Fitting an antibody to a bacterial DUF3912 protein

A surface that mixes aromatic rings, small greasy side chains and charges of both signs poses a chemical problem. A binder must cover the nonpolar parts while giving a partner to each polar group it cuts off from water. The target here, a DUF3912 family protein from Bacillaceae, offered such a surface to an antibody Fv. All structures and binding outcomes were computed from modelled complexes, and none was measured.

Target sequence: MEFDIVGKKAYLKYGPHSYQLGIIGRNKQGNSTEYSLTIDDVIHIEVELKELVLVDVSFKDFHDWCEKNGYMRY

Starting antibody: VH: EVQLVESGGGLVQPGGSLRLSCAASGFTLRDYIIHWVRQAPGKGLEWVGLIDLFWGETIYDPKFQDRATISADNSKNTAYLQMNSLRAEDTAVYYCARHDGNYLDYWGQGTLVTVSS VL: DIQMTQSPSSLSASVGDRVTITCRASRDIKKLLNWYQQKPGKAPKVLIYYTSRLYEGVPSRFSGSGSGTDYTLTISSLQPEDFATYYCLQLLIEPSTFGQGTKVEIK

In silico complex, binder last:
């Protein structure tokens, strides 16, 4: 079974809400990004995956997930 | 087996430069973040900086930023720390460490840099 | 930058003692706090991450707690192999910062 990043804890490296823990969610309305971070159940921030640091997920698992879903690597 | 091996330490004069190597085996360097951490004799751990090869970023403690460069060679699975303008206070054991998830799980055994006349 | 202040700097204890080490951050670090053990001449080893989660293979006598700015490492019954120096580390904000260390010595 493949894991998904939706529902995982993460924080942003940058911006006005940087370093605030939230939960990753999937956007459904054709927003500018596919994913969001929800902080304190009320602040919803559209995010790019490069900006996220996942707390409970190995980097290899996150990077493998990114590659399977068409996101970049070097 | 996951392993990190630092090398390139030694005796250097004040004002000199050194490039330290961190050779990784048992994992691909580009999948992880590599940190450089140093420890002066009898003192605590001090963070120097990191390289994230997956996203292509380097970040330094500001006190080193004008004289340190962290880089990597993917074909050799090796990260590097270049230090310039060395002073006696830079005498330390230098470690590299693999960052996975939210912790530094594997560390090398360190390489000693001694800055002395 | 986040300052990490560890206390005590050293302590003496006997096998079987309960040992408590504290780490205070200069601001809220959102539980993104690690504990590391280092023996003389060796590299550090991770014990605990995200305040209270034991790294794989770490004995259950180690535990962590805390929130906000105040964090604690506890060894419930000290063993001979636990005499070492312990460091906290925050990984929330670069530059990542260590506490200054706590040396646990034989009494």
């Amino acid at each position: 079974m493949e894991f998904d990043i939706v529902g995982k804890k993460a924080y942003l490296k940058y911006g006005p809400h940087s370093y605030q823990l939230g939960i990753i969610g999937r956007n459904k309305q054709g927003n500018s990004t596919e994913y969001s971070l929800t902080i304190d159940d009320v602040i919803h921030i559209e995010v790019e995956l490069k900006e996220l640091v996942l707390v409970d997920v190995s980097f290899k698992d996150f990077h493998d997930w990114c590659e399977k879903n068409g996101y970049m690597r070097y | 087996e996951v392993q990190l091996v630092e090398s390139g330490g030694g005796l250097v004069q004040p004002g000199g430069s050194l490039r330290l190597s961190c050779a990784a085996s048992g994992f691909t360097l580009r999948d992880y973040i590599i940190h450089w951490v140093r420890q002066a004799p009898g003192k605590g751990l001090e963070w120097v900086g990191l390289i994230d090869l997956f996203w292509g970023e380097t970040i330094y403690d500001p006190k080193f930023q004008d004289r340190a460069t962290i880089s990597a060679d993917n074909s050799k699975n090796t990260a590097y720390l270049q230090m310039n303008s060395l002073r006696a206070e830079d005498t330390a054991v230098y470690y590299c460490a693999r960052h996975d998830g939210n912790y530094l799980d594997y560390w090398g055994q360190g390489t000693l840099v001694t800055v002395s006349s | 930058d986040i300052q990490m202040t560890q206390s005590p700097s050293s302590l003496s204890a006997s096998v079987g003692d309960r040992v408590t080490i504290t780490c205070r951050a200069s601001r809220d670090i959102k539980k993104l706090l690690n504990w590391y053990q280092q023996k003389p001449g060796k590299a550090p080893k991770v014990l605990i991450y995200y305040t209270s989660r034991l790294y794989e293979g770490v004995p259950s006598r180690f535990s962590g707690s805390g929130s906000g700015t105040d964090y604690t490492l506890t060894i419930s019954s000290l063993q001979p192999e636990d005499f070492a120096t312990y460091y906290c580390l925050q990984l929330l904000i670069e530059p990542s910062t260590f506490g200054q260390g706590t040396k646990v010595e034989i009494k």

Numbering runs sequentially along each chain. Antibody residues are marked VH or VL, and unmarked residues belong to the target. Each candidate was built from, and compared with, the best design so far, called the parent sequence.

The first candidate combined VH R30G, D52N and D100K. VH Arg30 had grazed His63, Arg73 and Tyr74, VH Asp52 had brushed Lys13, and VH Asp100 had hydrogen-bonded to the Phe59 backbone. In the presence of these mutations, predicted binding appeared diminished. No reliable pose emerged, so the cause stayed unclear, and the parent was kept.

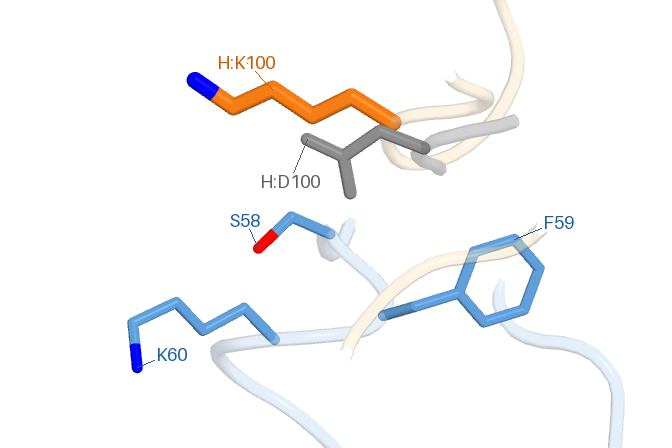
VH D100K near Ser58, Phe59 and Lys60, with the old side chain gray, the new one orange and target residues blue. These views use one predicted model apiece and draw its polar contacts as dashes; the text counts only contacts that most of the models share.

VH R30L and F54Y came next, changing the same arginine and a ring that rested on His63 and Cys66. The pair probably left the binder holding the target about as tightly, by the prediction. The pose was again too uncertain to show new contacts, and neither mutation was adopted.

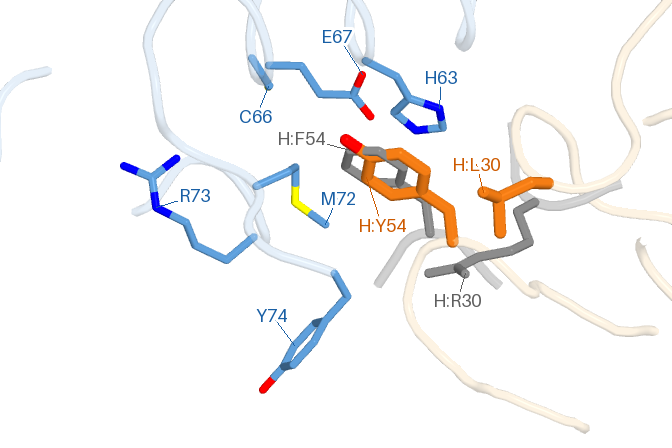
VH F54Y and R30L with His63, Cys66, Glu67 and Arg73.

VH G101T added a side chain in CDR-H3, where glycine had only skimmed Val57, Ser58 and Phe59. With the parent sequence as the baseline, it raised predicted affinity. The threonine packed against Val57 and Ser58, presumably filling space that glycine left empty. This candidate became the parent.

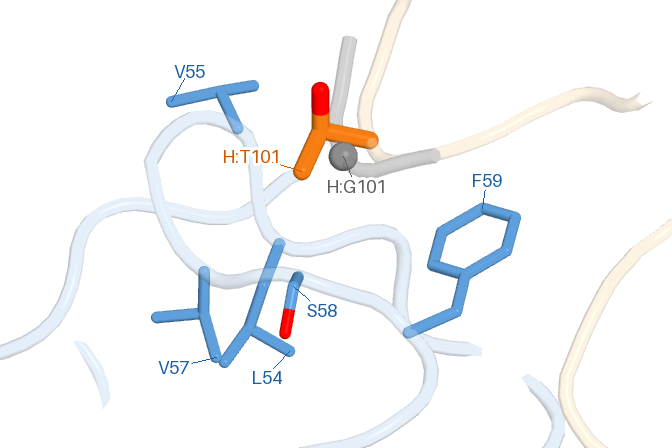
VH G101T beside Val57, Ser58 and Phe59.

VH I59V was then paired with D100Y. VH Ile59 had hardly reached Tyr14, while VH Asp100 lay against Ser58 and bonded to the Phe59 backbone. With both mutations, the modelled binder held the target about as firmly. The valine made no lasting contact. The tyrosine still touched Ser58 and bonded to Phe59 through its own backbone, an interaction that needs no particular side chain. The parent stayed.

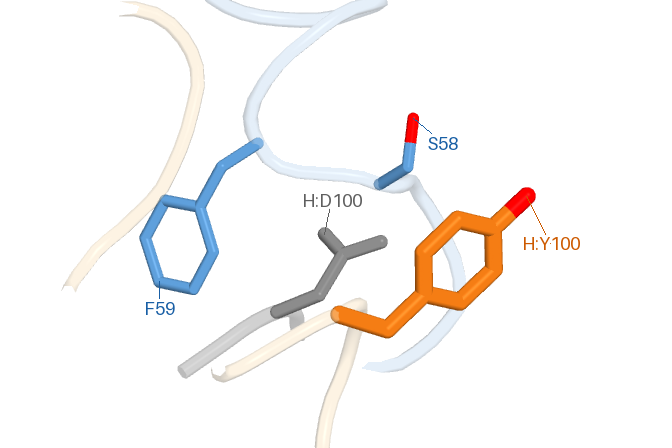
VH D100Y beside Ser58 and Phe59.

VH I33N and VL I93R replaced isoleucines lying against Phe59 and Tyr19, respectively. With these applied, predicted binding was enhanced, and both were carried forward. Each new residue kept the same partner, while VL Tyr50 gained contacts with Lys9 and Val55, and VH Thr101 reached Asp56. Asparagine and arginine have flat polar groups that can lie against rings, which may have suited these spots, but their contributions could not be separated.

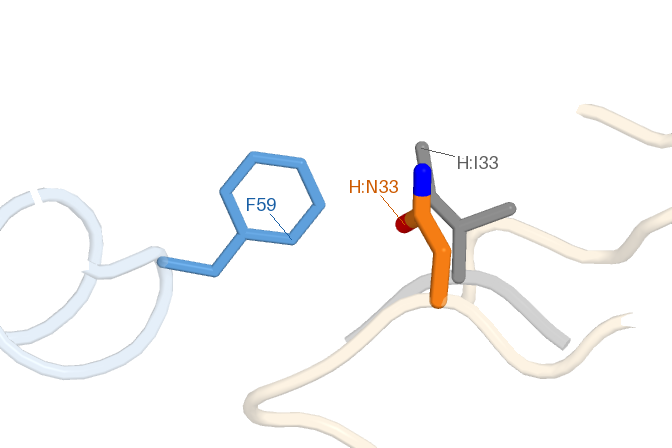
VH I33N beside Phe59.

The next candidate carried VL I29V and L92F. VL Ile29 had no regular target contact, whereas VL Leu92 packed against Tyr11 and Tyr19 and made a backbone hydrogen bond to Tyr11. After these mutations, the binder was predicted to bind tighter, and both entered the parent. The valine stayed off the target, and the phenylalanine kept the leucine's contacts. A broad ring plausibly fitted the tyrosines better, although the valine could have helped indirectly.

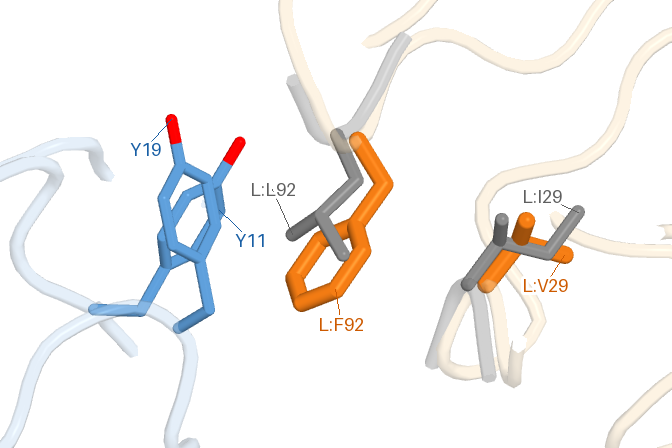
VL L92F and I29V with Tyr11 and Tyr19.

VL L91T and E94P altered CDR-L3, where VL Leu91 grazed Tyr11 and VL Glu94 formed a salt bridge with Lys13. In their presence, predicted binding appeared greatly diminished, and they were set aside. The threonine still grazed Tyr11, while the proline lay against Tyr19. Giving up the salt bridge and constraining the loop may have been costly, even though VH Glu57 paired with Lys13 instead.

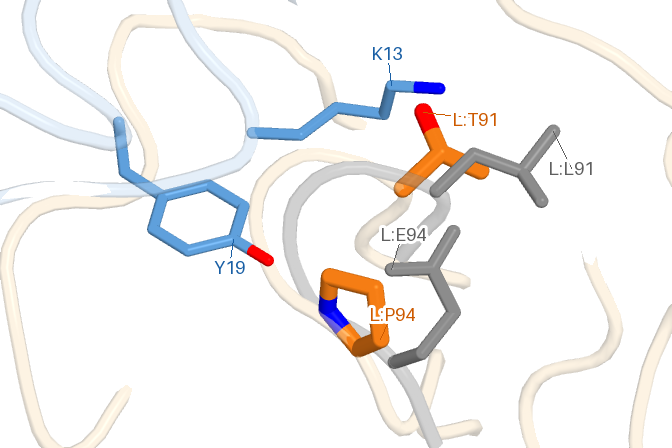
VL E94P and L91T with Lys13 and Tyr19.

VH T101M and VL F92D changed the threonine on Asp56 and Val57 and the ring on Tyr11 and Tyr19. In the model, they probably left the binder binding less tightly, so the parent stood. The methionine packed against Val57 and Ser58. The aspartate hydrogen-bonded with both tyrosines but no longer packed against them. Polar bonds may have been a poor trade for that nonpolar cover, though neither mutation was tested alone.

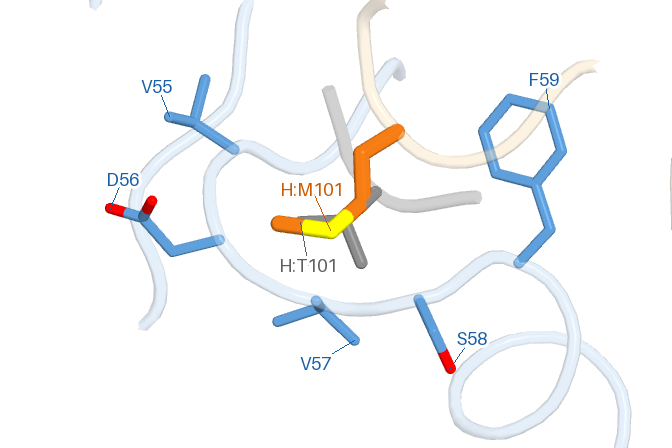
VH T101M along the stretch from Val55 to Phe59.

VH F54H, W55F and G56E rewrote part of CDR-H2. VH Phe54 had covered His63, Cys66 and Glu67, VH Trp55 had covered Leu49, Lys50, Phe62 and Cys66, and VH Gly56 had no stable contact. Against the parent, the trio sharply lowered predicted affinity and was dropped. The histidine bonded to the Lys50 backbone, the new phenylalanine sat on Glu51 and Val53, and the glutamate found no partner. The loop had left its helical patch, perhaps because the smaller rings could not fill it.

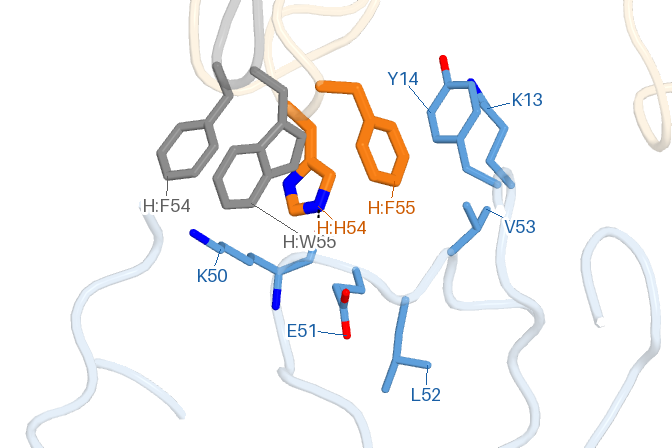
VH W55F and F54H near Lys50, Glu51 and Val53, with the old binder laid onto the new pose.

Another candidate joined VL L32M, Y50F and F92M. VL Leu32 had brushed Tyr11 and Val55, VL Tyr50 had bonded to Lys9 and covered Val55, and VL Phe92 had rested on Tyr11 and Tyr19. With these, the modelled binder held the target far less firmly, and the parent was retained. VL Met32 packed against Tyr11, VL Met92 kept only Tyr19, and VL Phe50 lost steady contact. The missing hydroxyl at VL 50 and the missing ring at VL 92 were both plausible causes.

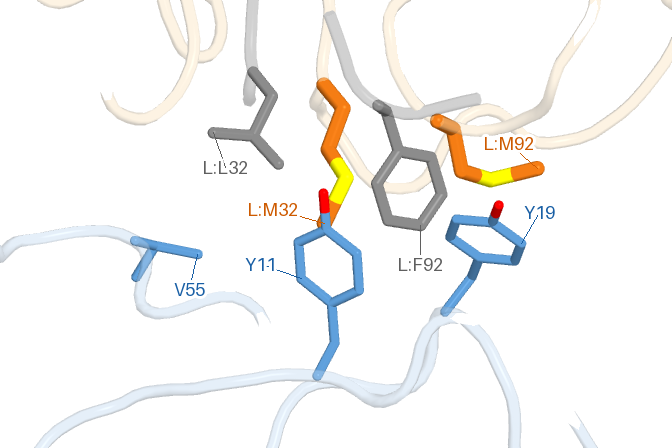
VL F92M and L32M with Tyr11, Tyr19 and Val55.

VH L53V changed a residue without regular target contact, alongside VL F92L, which returned the tyrosine-facing position to leucine. With both applied, predicted binding was greatly reduced, and neither was kept. The valine stayed off the target and the leucine kept the same partners, while VH Trp55 lost Phe62. These contacts hardly explained so large a drop. A poorer fit for leucine or a disturbed CDR-H2 may have contributed.

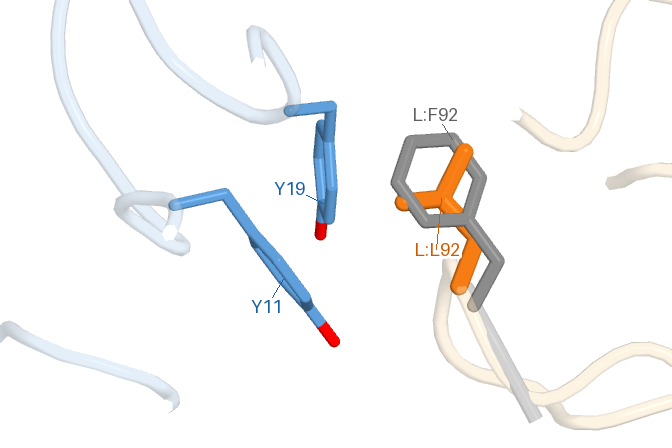
VL F92L beside Tyr11 and Tyr19.

VH Y103K replaced a CDR-H3 tyrosine that had no consistent contact with the target. After this mutation, the binder was expected to bind much more loosely, and the parent remained. The lysine also stayed off the target, but contacts shifted elsewhere: VH Trp55 lost Phe62, VL Tyr50 lost Val55, and VH Arg30 lost its salt bridge to Glu67. The tyrosine may have been supporting the binding loops from behind.

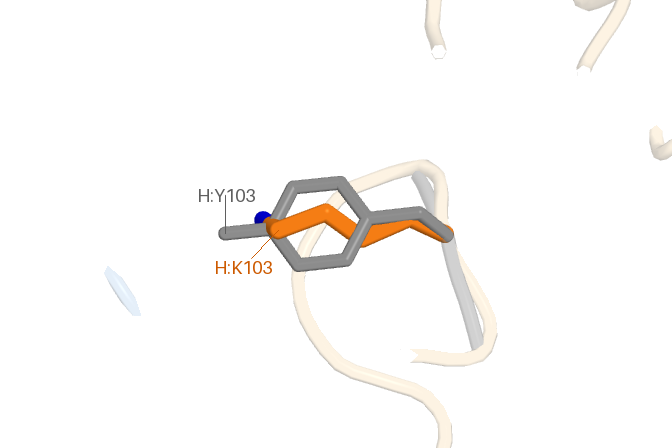
VH Y103K, with the old binder laid onto the new pose and no target residue close enough to draw.

VL R93P exchanged the arginine lying against Tyr19. In its presence, predicted binding appeared diminished, so it was not adopted. Proline still touched Tyr19, but VH Asn33 lost Phe59, VH Trp55 lost Phe62, and VH Thr101 lost Asp56. Its rigid backbone may have reshaped CDR-L3 and altered how the whole Fv sat.

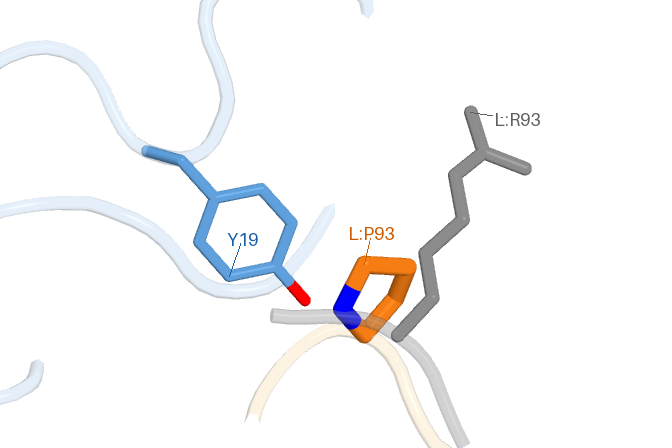
VL R93P beside Tyr19, with the old binder laid onto the new pose.

VL Y50K and R93K put lysines in place of the tyrosine on Lys9 and Val55 and the arginine on Tyr19. The prediction was that they probably left the binder binding far less tightly, and the parent was unchanged. VL Lys93 kept Tyr19. VL Lys50 gave up the tyrosine's contacts and formed a salt bridge with Asp56, while VL Arg53 lost its own bridge to that residue. The new ion pair thus seemed merely to replace an existing one.

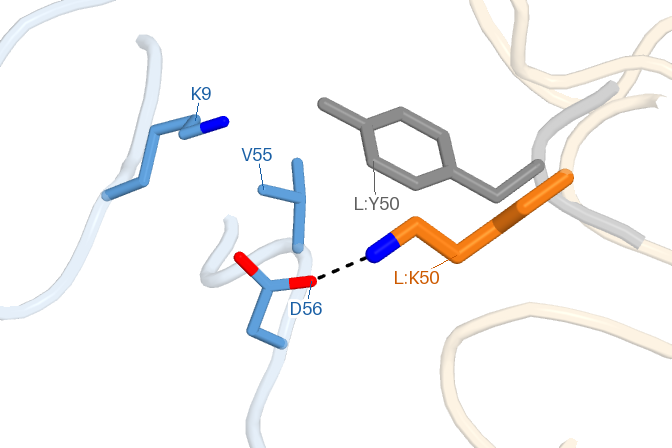
VL Y50K with Lys9, Val55 and Asp56.

VH H99E and T101M were combined with VL L91T. VH His99 had rested on Phe59, VH Thr101 had touched Asp56 and Val57, and VL Leu91 had grazed Tyr11. Relative to the parent, this set raised predicted affinity and was carried forward. The glutamate kept Phe59, the new threonine still grazed Tyr11, and the methionine spanned Asp56, Val57 and Ser58. VH Asn102 traded its bond to the Val55 backbone for bonds to the Leu54 and Asp56 backbones, suggesting a closer CDR-H3 fit. VH T101M and VL L91T had each appeared in a poorer candidate, so a combined result need not describe each of its parts.

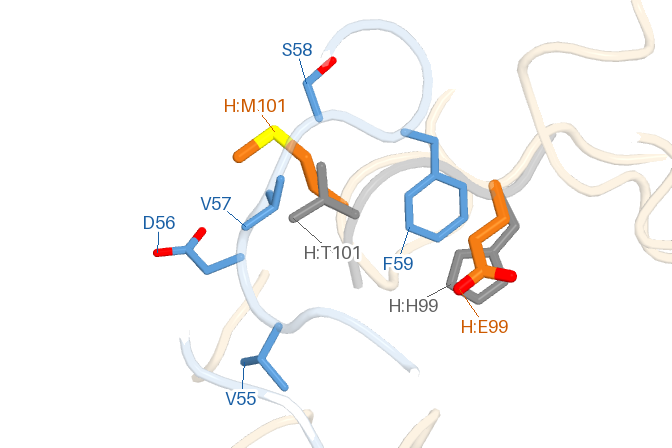
VH T101M and H99E along the stretch from Val55 to Phe59.

VL Y50K was then tried alone on this parent, where the tyrosine bonded to Lys9 and packed against Val55 and Asp56. With it, the modelled binder held the target far less firmly, and it was discarded. The lysine formed a salt bridge with Asp56 and bonded to the Val55 backbone, but VL Leu32 lost Val55 and VH Asn102 lost its bonds to Leu54 and Asp56. Tyrosine apparently suited this spot by offering both a ring and a hydroxyl, a pairing that neither lysine nor phenylalanine supplies.

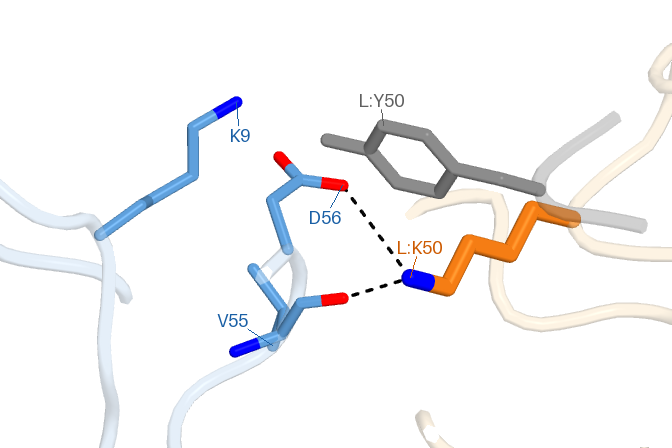
VL Y50K with Lys9, Val55 and Asp56.

The best design overall carried VH I33N, H99E and G101M, with VL I29V, L91T, L92F and I93R. It had a confidently modelled interface and was predicted to bind far better than the starting antibody.

Final antibody: VH: EVQLVESGGGLVQPGGSLRLSCAASGFTLRDYNIHWVRQAPGKGLEWVGLIDLFWGETIYDPKFQDRATISADNSKNTAYLQMNSLRAEDTAVYYCAREDMNYLDYWGQGTLVTVSS VL: DIQMTQSPSSLSASVGDRVTITCRASRDVKKLLNWYQQKPGKAPKVLIYYTSRLYEGVPSRFSGSGSGTDYTLTISSLQPEDFATYYCLQTFREPSTFGQGTKVEIK

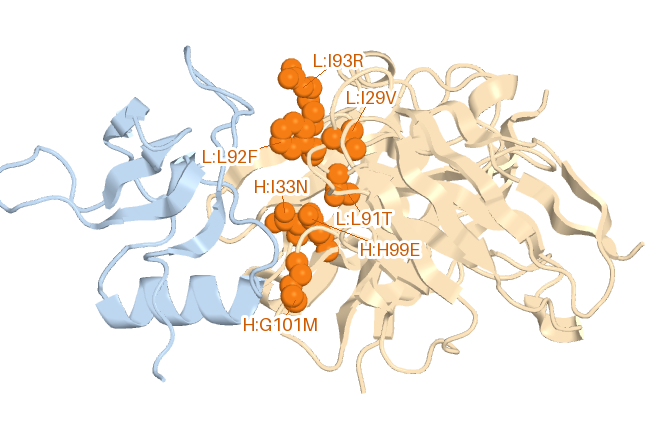
The whole final complex, with the target pale blue, the binder pale orange and side chains that differ from the start as orange spheres.

For this target, the predictions favored aromatic cover in several places: VH Phe54 and Trp55 on the helical patch around Phe62, His63 and Cys66, VL Phe92 against Tyr11 and Tyr19, and VL Tyr50 on Val55 with its hydroxyl available to Lys9. They favored a side chain at VH 101, threonine or in the best design methionine, along Asp56 to Ser58, with VH Asp100 and Asn102 bonding to nearby backbone. Polar residues at VH 33 and 99 were accommodated beside Phe59, as was VL Arg93 beside Tyr19. Complementary charges completed the interface, with VH Glu57 and VL Glu94 at Lys13, VH Asp31 at Lys60, and VL Arg53 at Asp56.

The clearest changes to avoid, each tested alone, were lysine at VL 50, lysine at VH 103 and proline at VL 93. Evidence from combined mutations also argued against shrinking the CDR-H2 rings, removing the ring at VL 92 or putting proline at VL 94.